# Reshaping a minibinder for a Runella response regulator

The starting design is a 65-residue minibinder that sits against its target mainly through an N-terminal loop and its first helix. The target is a DNA-binding response regulator from Runella, possibly just one domain of it.

Target sequence: MINTIIVDDHTLFNNGLCLILNESHQFNVIEQVYDSRQAYSKCFLLRPALVILDYNMPYLNGLEVTKQIKALPYGCKVVVVSMYADGKELSLLQEIGVDGYVAKTTASPLLVDALSRTLKGERLFITDTFGKTVASENKQQLTKRETQVLELEQEQYTTLQIASALALSVYTVETHQKNIRQKMNIK

Starting design: QELIFPEEYFKNFSPKEAKGMMEGMEIDMTELIKNIKDPKLKKQYQKQWKKMKKQMERVLKKLEQ

Structure prediction before any mutation:
């Protein structure tokens, strides 16, 4: 059973998702968070394997909270749920390393399946009620920055040279390199 | 169990993100410490939380510059 935290200020959806996940016998919802400011602290204290996170919330939105949680050192998987697919929001989430994105209108069996596949390392972006994805293939779904990093690696640039060329920190380049390797299944 | 706040992980946060994190951490740490029954352990956690809060405040001040 996968220890899971739900972060969503919409009480009915938060409670409904909690029931769906617990009835699946695959997930254990250890905490329901209704205030986005507590998402980081709950993850810091409880160390869930999975966080399911609304995008539009008061105080901090899903992008801001994803950034906070991905800064934790223990590799928490983050799946954002949203009422509306927005290409700009999805691109920003992908850049900061979100693990999945699912429309709130997605049918419960498809949502549970998407979460299970995300935990196995698939990055799924389900944008409609019928489970259509926009970014199902790892190589095909490299971000703009990841593509730039990969191109420079293929030209034999070192990590330090890539950081200089793109005006990024070495840490940021290493993060992109890690994500590229995961998306391309390369060691 | 030791509470560790590695400041380098948060250098890319906006002031809004850092402040929101501090507000949520205050709520949760206050409740956690309140519920500790062992007075020795409670005092240990109070001390660690005070130290961690100072670190978080330094990070916020750097980000607001």

The binder's loop rests on target Tyr40, Lys67, Gln68, Ala71 and Pro73. Its first helix covers target Tyr40, Phe44 and Leu45 and forms salt bridges with Arg37, Lys42, Glu64 and Lys67. Its second helix reaches target Phe44. All structures and binding outcomes here are computed, not measured.

## 1. E17Q, A18F, M25F and M52F

Do these helix replacements weaken or strengthen the predicted association? They weaken it, so the starting design stays.

Binder Gln17 avoids glutamate's repulsion from target Glu64 and hydrogen-bonds to that residue's backbone, but gives up the salt bridge to Lys67. Binder Phe52 loses target Phe44, Phe25 keeps methionine's partners, and position 18 still makes no steady contact. Either loss could contribute.

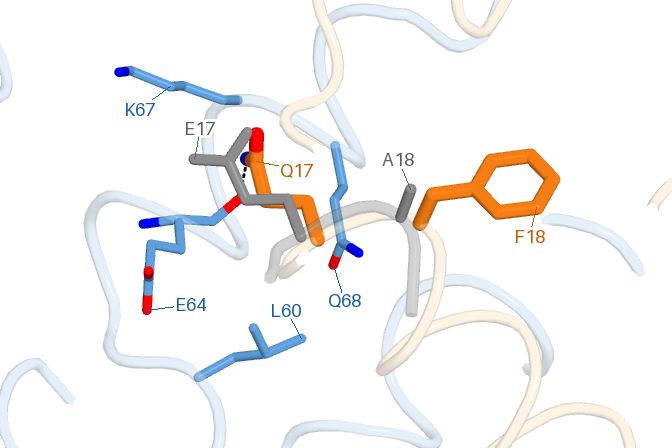
E17Q and A18F near target Leu60, Glu64, Lys67 and Gln68, with old side chains gray, new ones orange and target residues blue. Throughout, dashed lines are the polar contacts of just the one model drawn; the description keeps to bonds found in a majority of the models.

## 2. F10D and M29L

True or false: this candidate is predicted to bind less tightly than the best design so far. True, much less tightly, and it is dropped.

In the binder's first helix, Leu29 meets target Leu45 as methionine did. In its loop, Asp10 loses phenylalanine's packing on target Tyr40. Trading an aromatic ring for a small charged group is the likelier culprit, though neither replacement is tested alone.

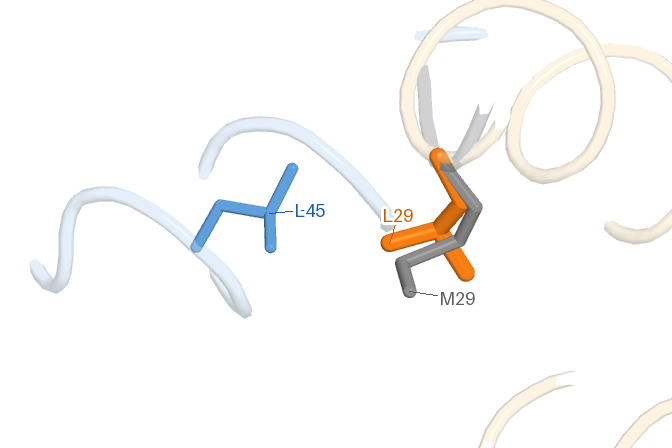
M29L beside target Leu45, with the old binder laid onto the new pose.

## 3. M21L and L32V

Is this candidate a weaker or stronger partner in the model? Far weaker, it appears, and it is discarded.

Along the binder's first helix, Leu21 keeps target Tyr40 and adds Gln68, while Val32, like the leucine before it, only grazes target Leu45. Binder Glu17 and Glu23 lose packing on target Lys67 and Arg37, respectively, but the contacts do not explain so large a fall.

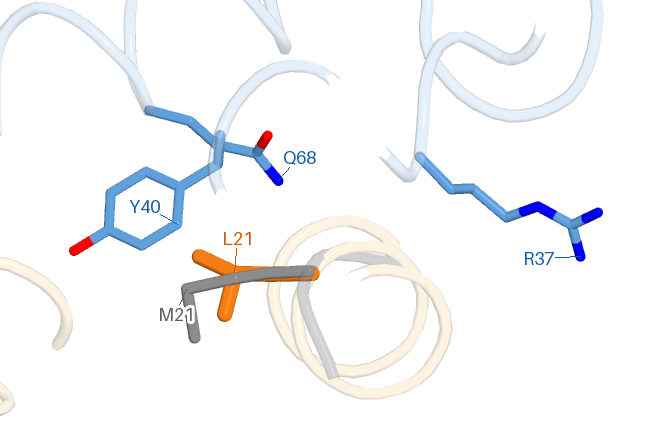
M21L among target Arg37, Tyr40 and Gln68.

## 4. F13M

Does this loop replacement tend to improve or spoil predicted binding? It spoils it badly and is not kept.

Binder Phe13 lies against target Lys67, Gln68 and Ala71; with methionine, the model finds no dependable placement for the binder. Both side chains are hydrophobic, so the ring's broad, rigid shape probably matters.

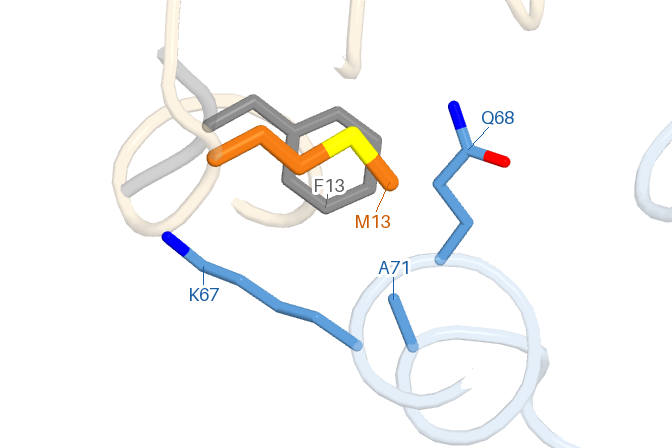
F13M near target Lys67, Gln68 and Ala71, with the candidate laid onto the earlier pose.

## 5. L3M and E17R

What is the expected affinity change for this pair? A large decrease, so neither carries forward.

The docking becomes uncertain. Leu3, in the binder's loop, only brushes target Phe44, whereas helical Glu17 pairs with target Lys67. Arginine would bring positive charge up to that lysine, a plausible but unisolated cause.

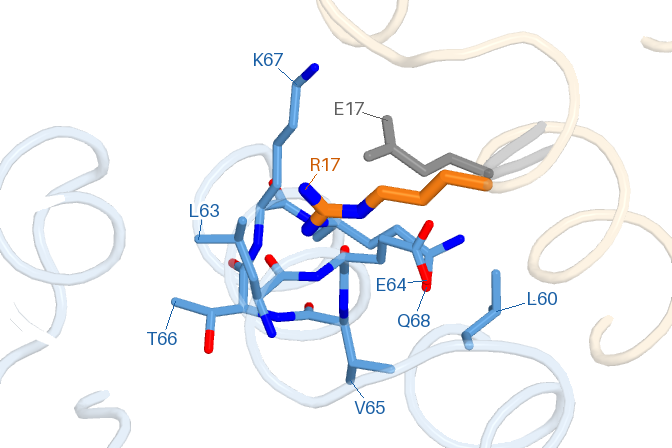
E17R near target Leu60 and Leu63 through Gln68, with the candidate laid onto the earlier pose.

## 6. Y9K

Does this loop replacement weaken or strengthen the modelled association? It strengthens it, making this the best design so far.

Binder Tyr9 rests on target Pro73, while Lys9 lies against Ala71 instead. Shedding the bulky ring may let the loop settle better, although the contacts alone do not establish why.

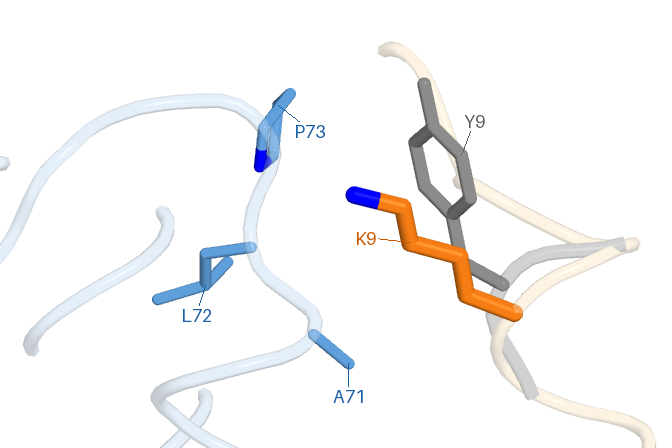
Y9K beside target Ala71, Leu72 and Pro73.

## 7. E17W and M21N

True or false: these first-helix replacements are predicted to loosen binding relative to the best design so far. True, severely, and both are dropped.

No reliable bound arrangement emerges. Tryptophan cannot reproduce binder Glu17's salt bridge with target Lys67, and short, polar asparagine seems a poor substitute for binder Met21 against target Tyr40. Either could be responsible.

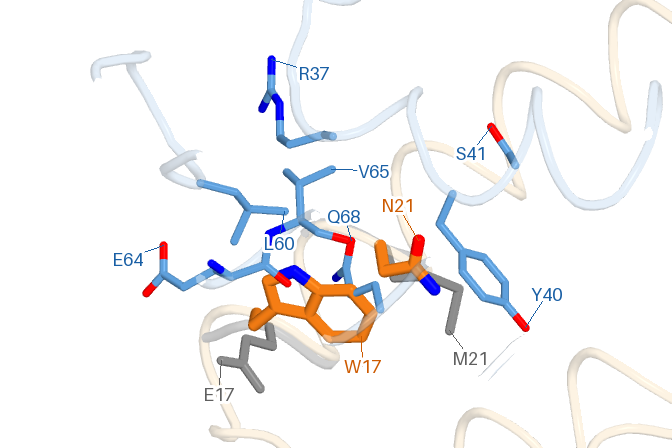
E17W and M21N near target Arg37, Tyr40, Leu60, Glu64 and Gln68, with the candidate laid onto the earlier pose.

## 8. D28K

Is this candidate predicted to be a weaker or stronger partner? Much weaker, so Asp28 stays.

From the binder's first helix, Asp28 hydrogen-bonds to target Gln38 and Ser41 and forms a salt bridge with Lys42. Lysine reverses the charge and cannot accept those hydrogen bonds through its side chain, which probably explains why the model no longer places the binder convincingly.

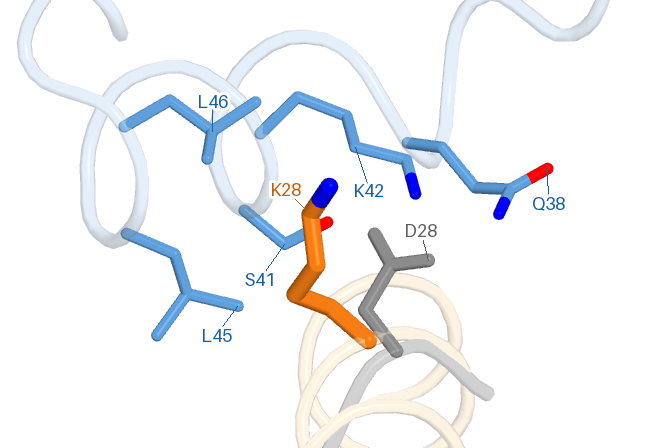
D28K near target Gln38, Ser41, Lys42 and Leu45, with the candidate laid onto the earlier pose.

## 9. A18M and L32Y

Do these first-helix replacements tend to improve or spoil computed binding? They improve it, and both join Y9K in the best design so far.

Binder Tyr32 packs against target Leu45, which leucine hardly reaches, suggesting that a larger side chain suits this spot. Binder Met18, like alanine, has no steady target contact, though it could help indirectly. Elsewhere, binder Met21 gains target Gln68, while binder Lys16 and Glu23 lose some packing.

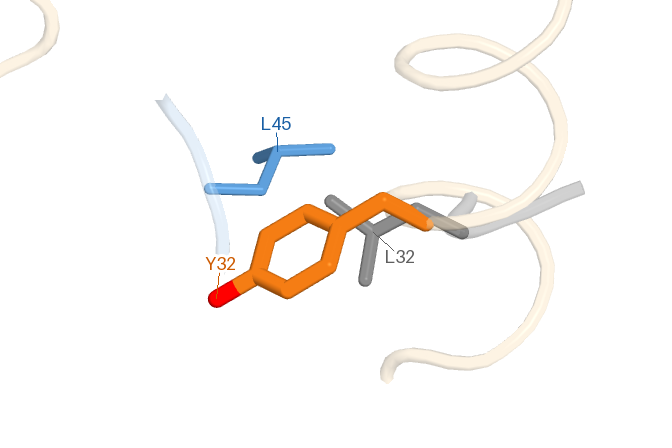
L32Y beside target Leu45.

## 10. L3F, P6H, G20L and M52L

What is the expected affinity change for this candidate? An increase, so all four replacements enter the best design so far.

In the binder's first helix, Gly20 offers almost nothing to the target, whereas Leu20 nestles against target Arg37, Tyr59 and Leu60, plausibly filling a gap with hydrophobic surface. In the loop, binder Phe3 adds target Leu45 to its Phe44 contact, and binder His6 retains target Pro73. Leu52, in the second helix, retains target Phe44. This candidate alone cannot apportion the gain.

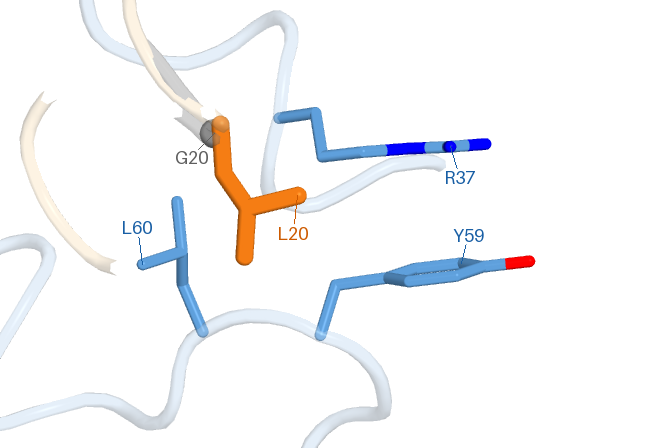
G20L among target Arg37, Tyr59 and Leu60.

## 11. K9P

Does this loop replacement weaken or strengthen the predicted association? It does neither, and Lys9 is retained.

Binder Pro9 keeps target Ala71 and adds Leu168. Since proline serves about as well, the benefit of Y9K probably owes more to losing tyrosine than to gaining a charge.

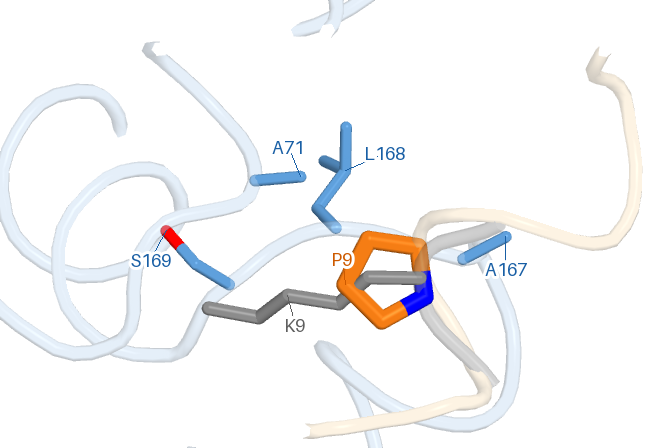
K9P near target Ala71, Ala167, Leu168 and Ser169, with the old binder laid onto the new pose.

## 12. E17W and M21E

True or false: this candidate is expected to bind less tightly than the best design so far. True, by a wide margin, and it is set aside.

The binder's placement is again unresolved. Its first helix gives up Glu17's salt bridge to target Lys67, and a charge replaces Met21, which packs on target Tyr40 and Gln68. Every candidate altering either position has fared worse, but always with another replacement present.

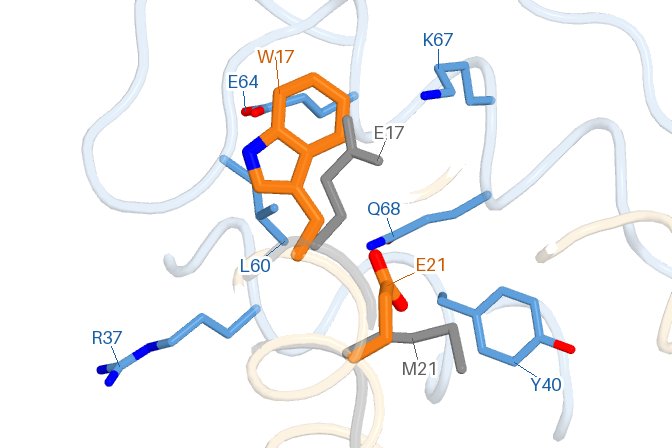
E17W and M21E near target Arg37, Tyr40, Leu60, Glu64, Lys67 and Gln68, with the candidate laid onto the earlier pose.

## 13. F3L

Does this loop reversion make a weaker or stronger predicted partner? Apparently neither, so Phe3 stays.

Binder Leu3 keeps target Phe44 but loses Leu45. That extra contact seems dispensable, and L3F is unlikely to account for candidate 10's gain by itself.

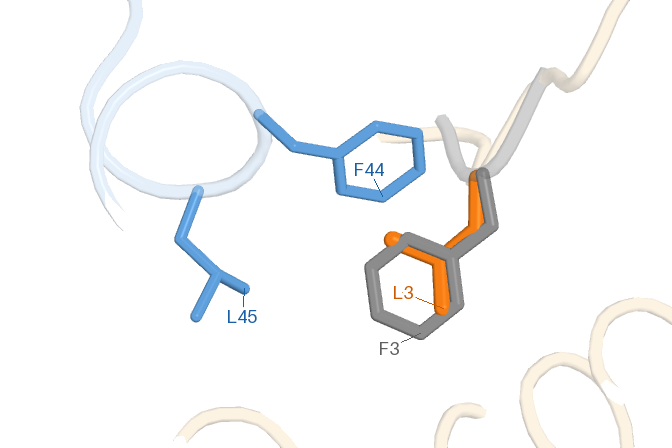
F3L beside target Phe44 and Leu45.

## 14. N12G and K16L

Does this pair tend to improve or spoil modelled binding? It seems to do neither and is not adopted.

Gly12, in the binder's loop, loses the backbone hydrogen bond to target Lys67. Leu16, in the first helix, loses both a hydrogen bond to target Tyr59's backbone and a salt bridge with Glu64. These polar links may add little because water competes for them.

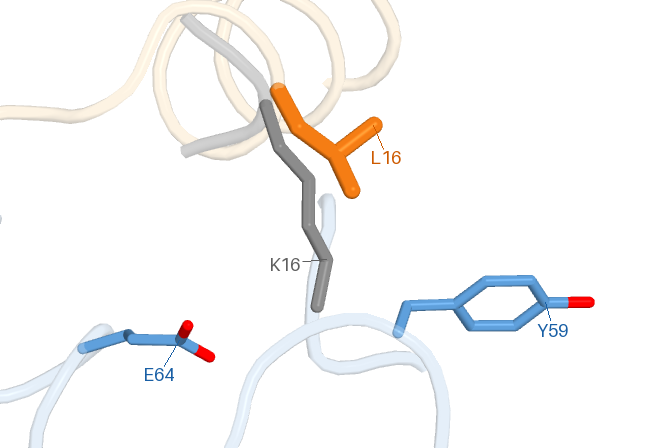
K16L near target Tyr59 and Glu64.

## 15. L52M

What is the expected affinity change for this second-helix reversion? None to speak of, so Leu52 remains.

Either side chain packs on target Phe44, although binder Met25 loses its own contact there. With the reversions at positions 3 and 52 each neutral, G20L's new packing is the likeliest source of candidate 10's gain, though P6H may contribute.

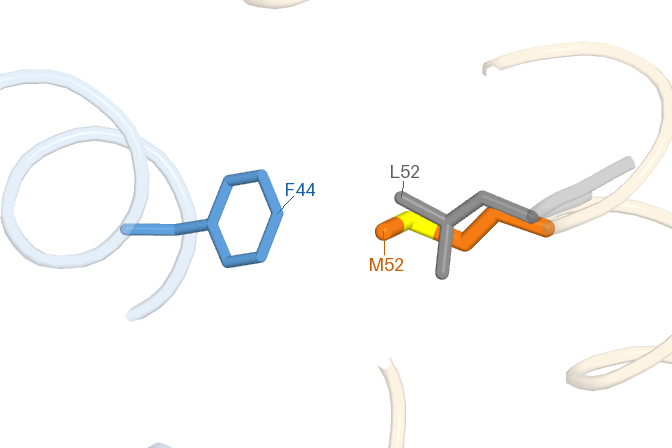
L52M beside target Phe44.

## What the target wants from a binder

The overall best is candidate 10, carrying L3F, P6H, Y9K, A18M, G20L, L32Y and M52L. It is predicted to bind far better than the starting design, with a confidently modelled interface.

Final design: QEFIFHEEKFKNFSPKEMKLMMEGMEIDMTEYIKNIKDPKLKKQYQKQWKKLKKQMERVLKKLEQ

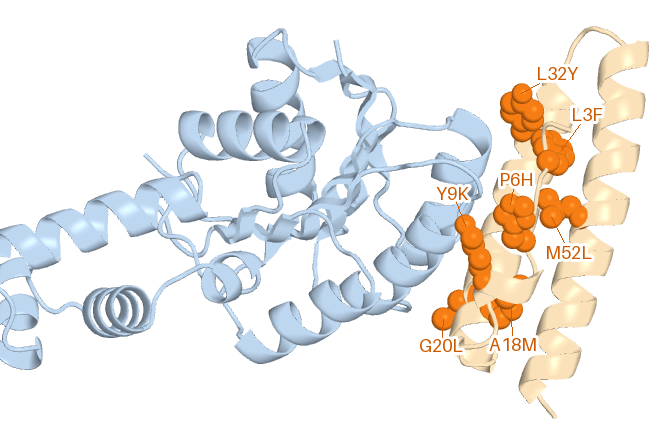
The whole final complex, with the target pale blue, the binder pale orange and side chains that differ from the start as orange spheres.

The predictions most clearly favor phenylalanine at binder position 13, against target Lys67 and Gln68, and aspartate at 28, against target Gln38, Ser41 and Lys42. On evidence from combined replacements, they also favor binder Glu17 opposite target Lys67, binder Phe10 and Met21 on target Tyr40, binder Leu20 against target Arg37, Tyr59 and Leu60, and binder Tyr32 on target Leu45.

There is latitude elsewhere in the binder: leucine or phenylalanine at 3, lysine or proline rather than tyrosine at 9, leucine or methionine at 52, and no apparent need for the polar links at 12 and 16. The predictions argue against placing positive charge opposite the target's Lys42 or Lys67, removing the ring at binder position 13, or putting polar side chains where the binder covers target Tyr40.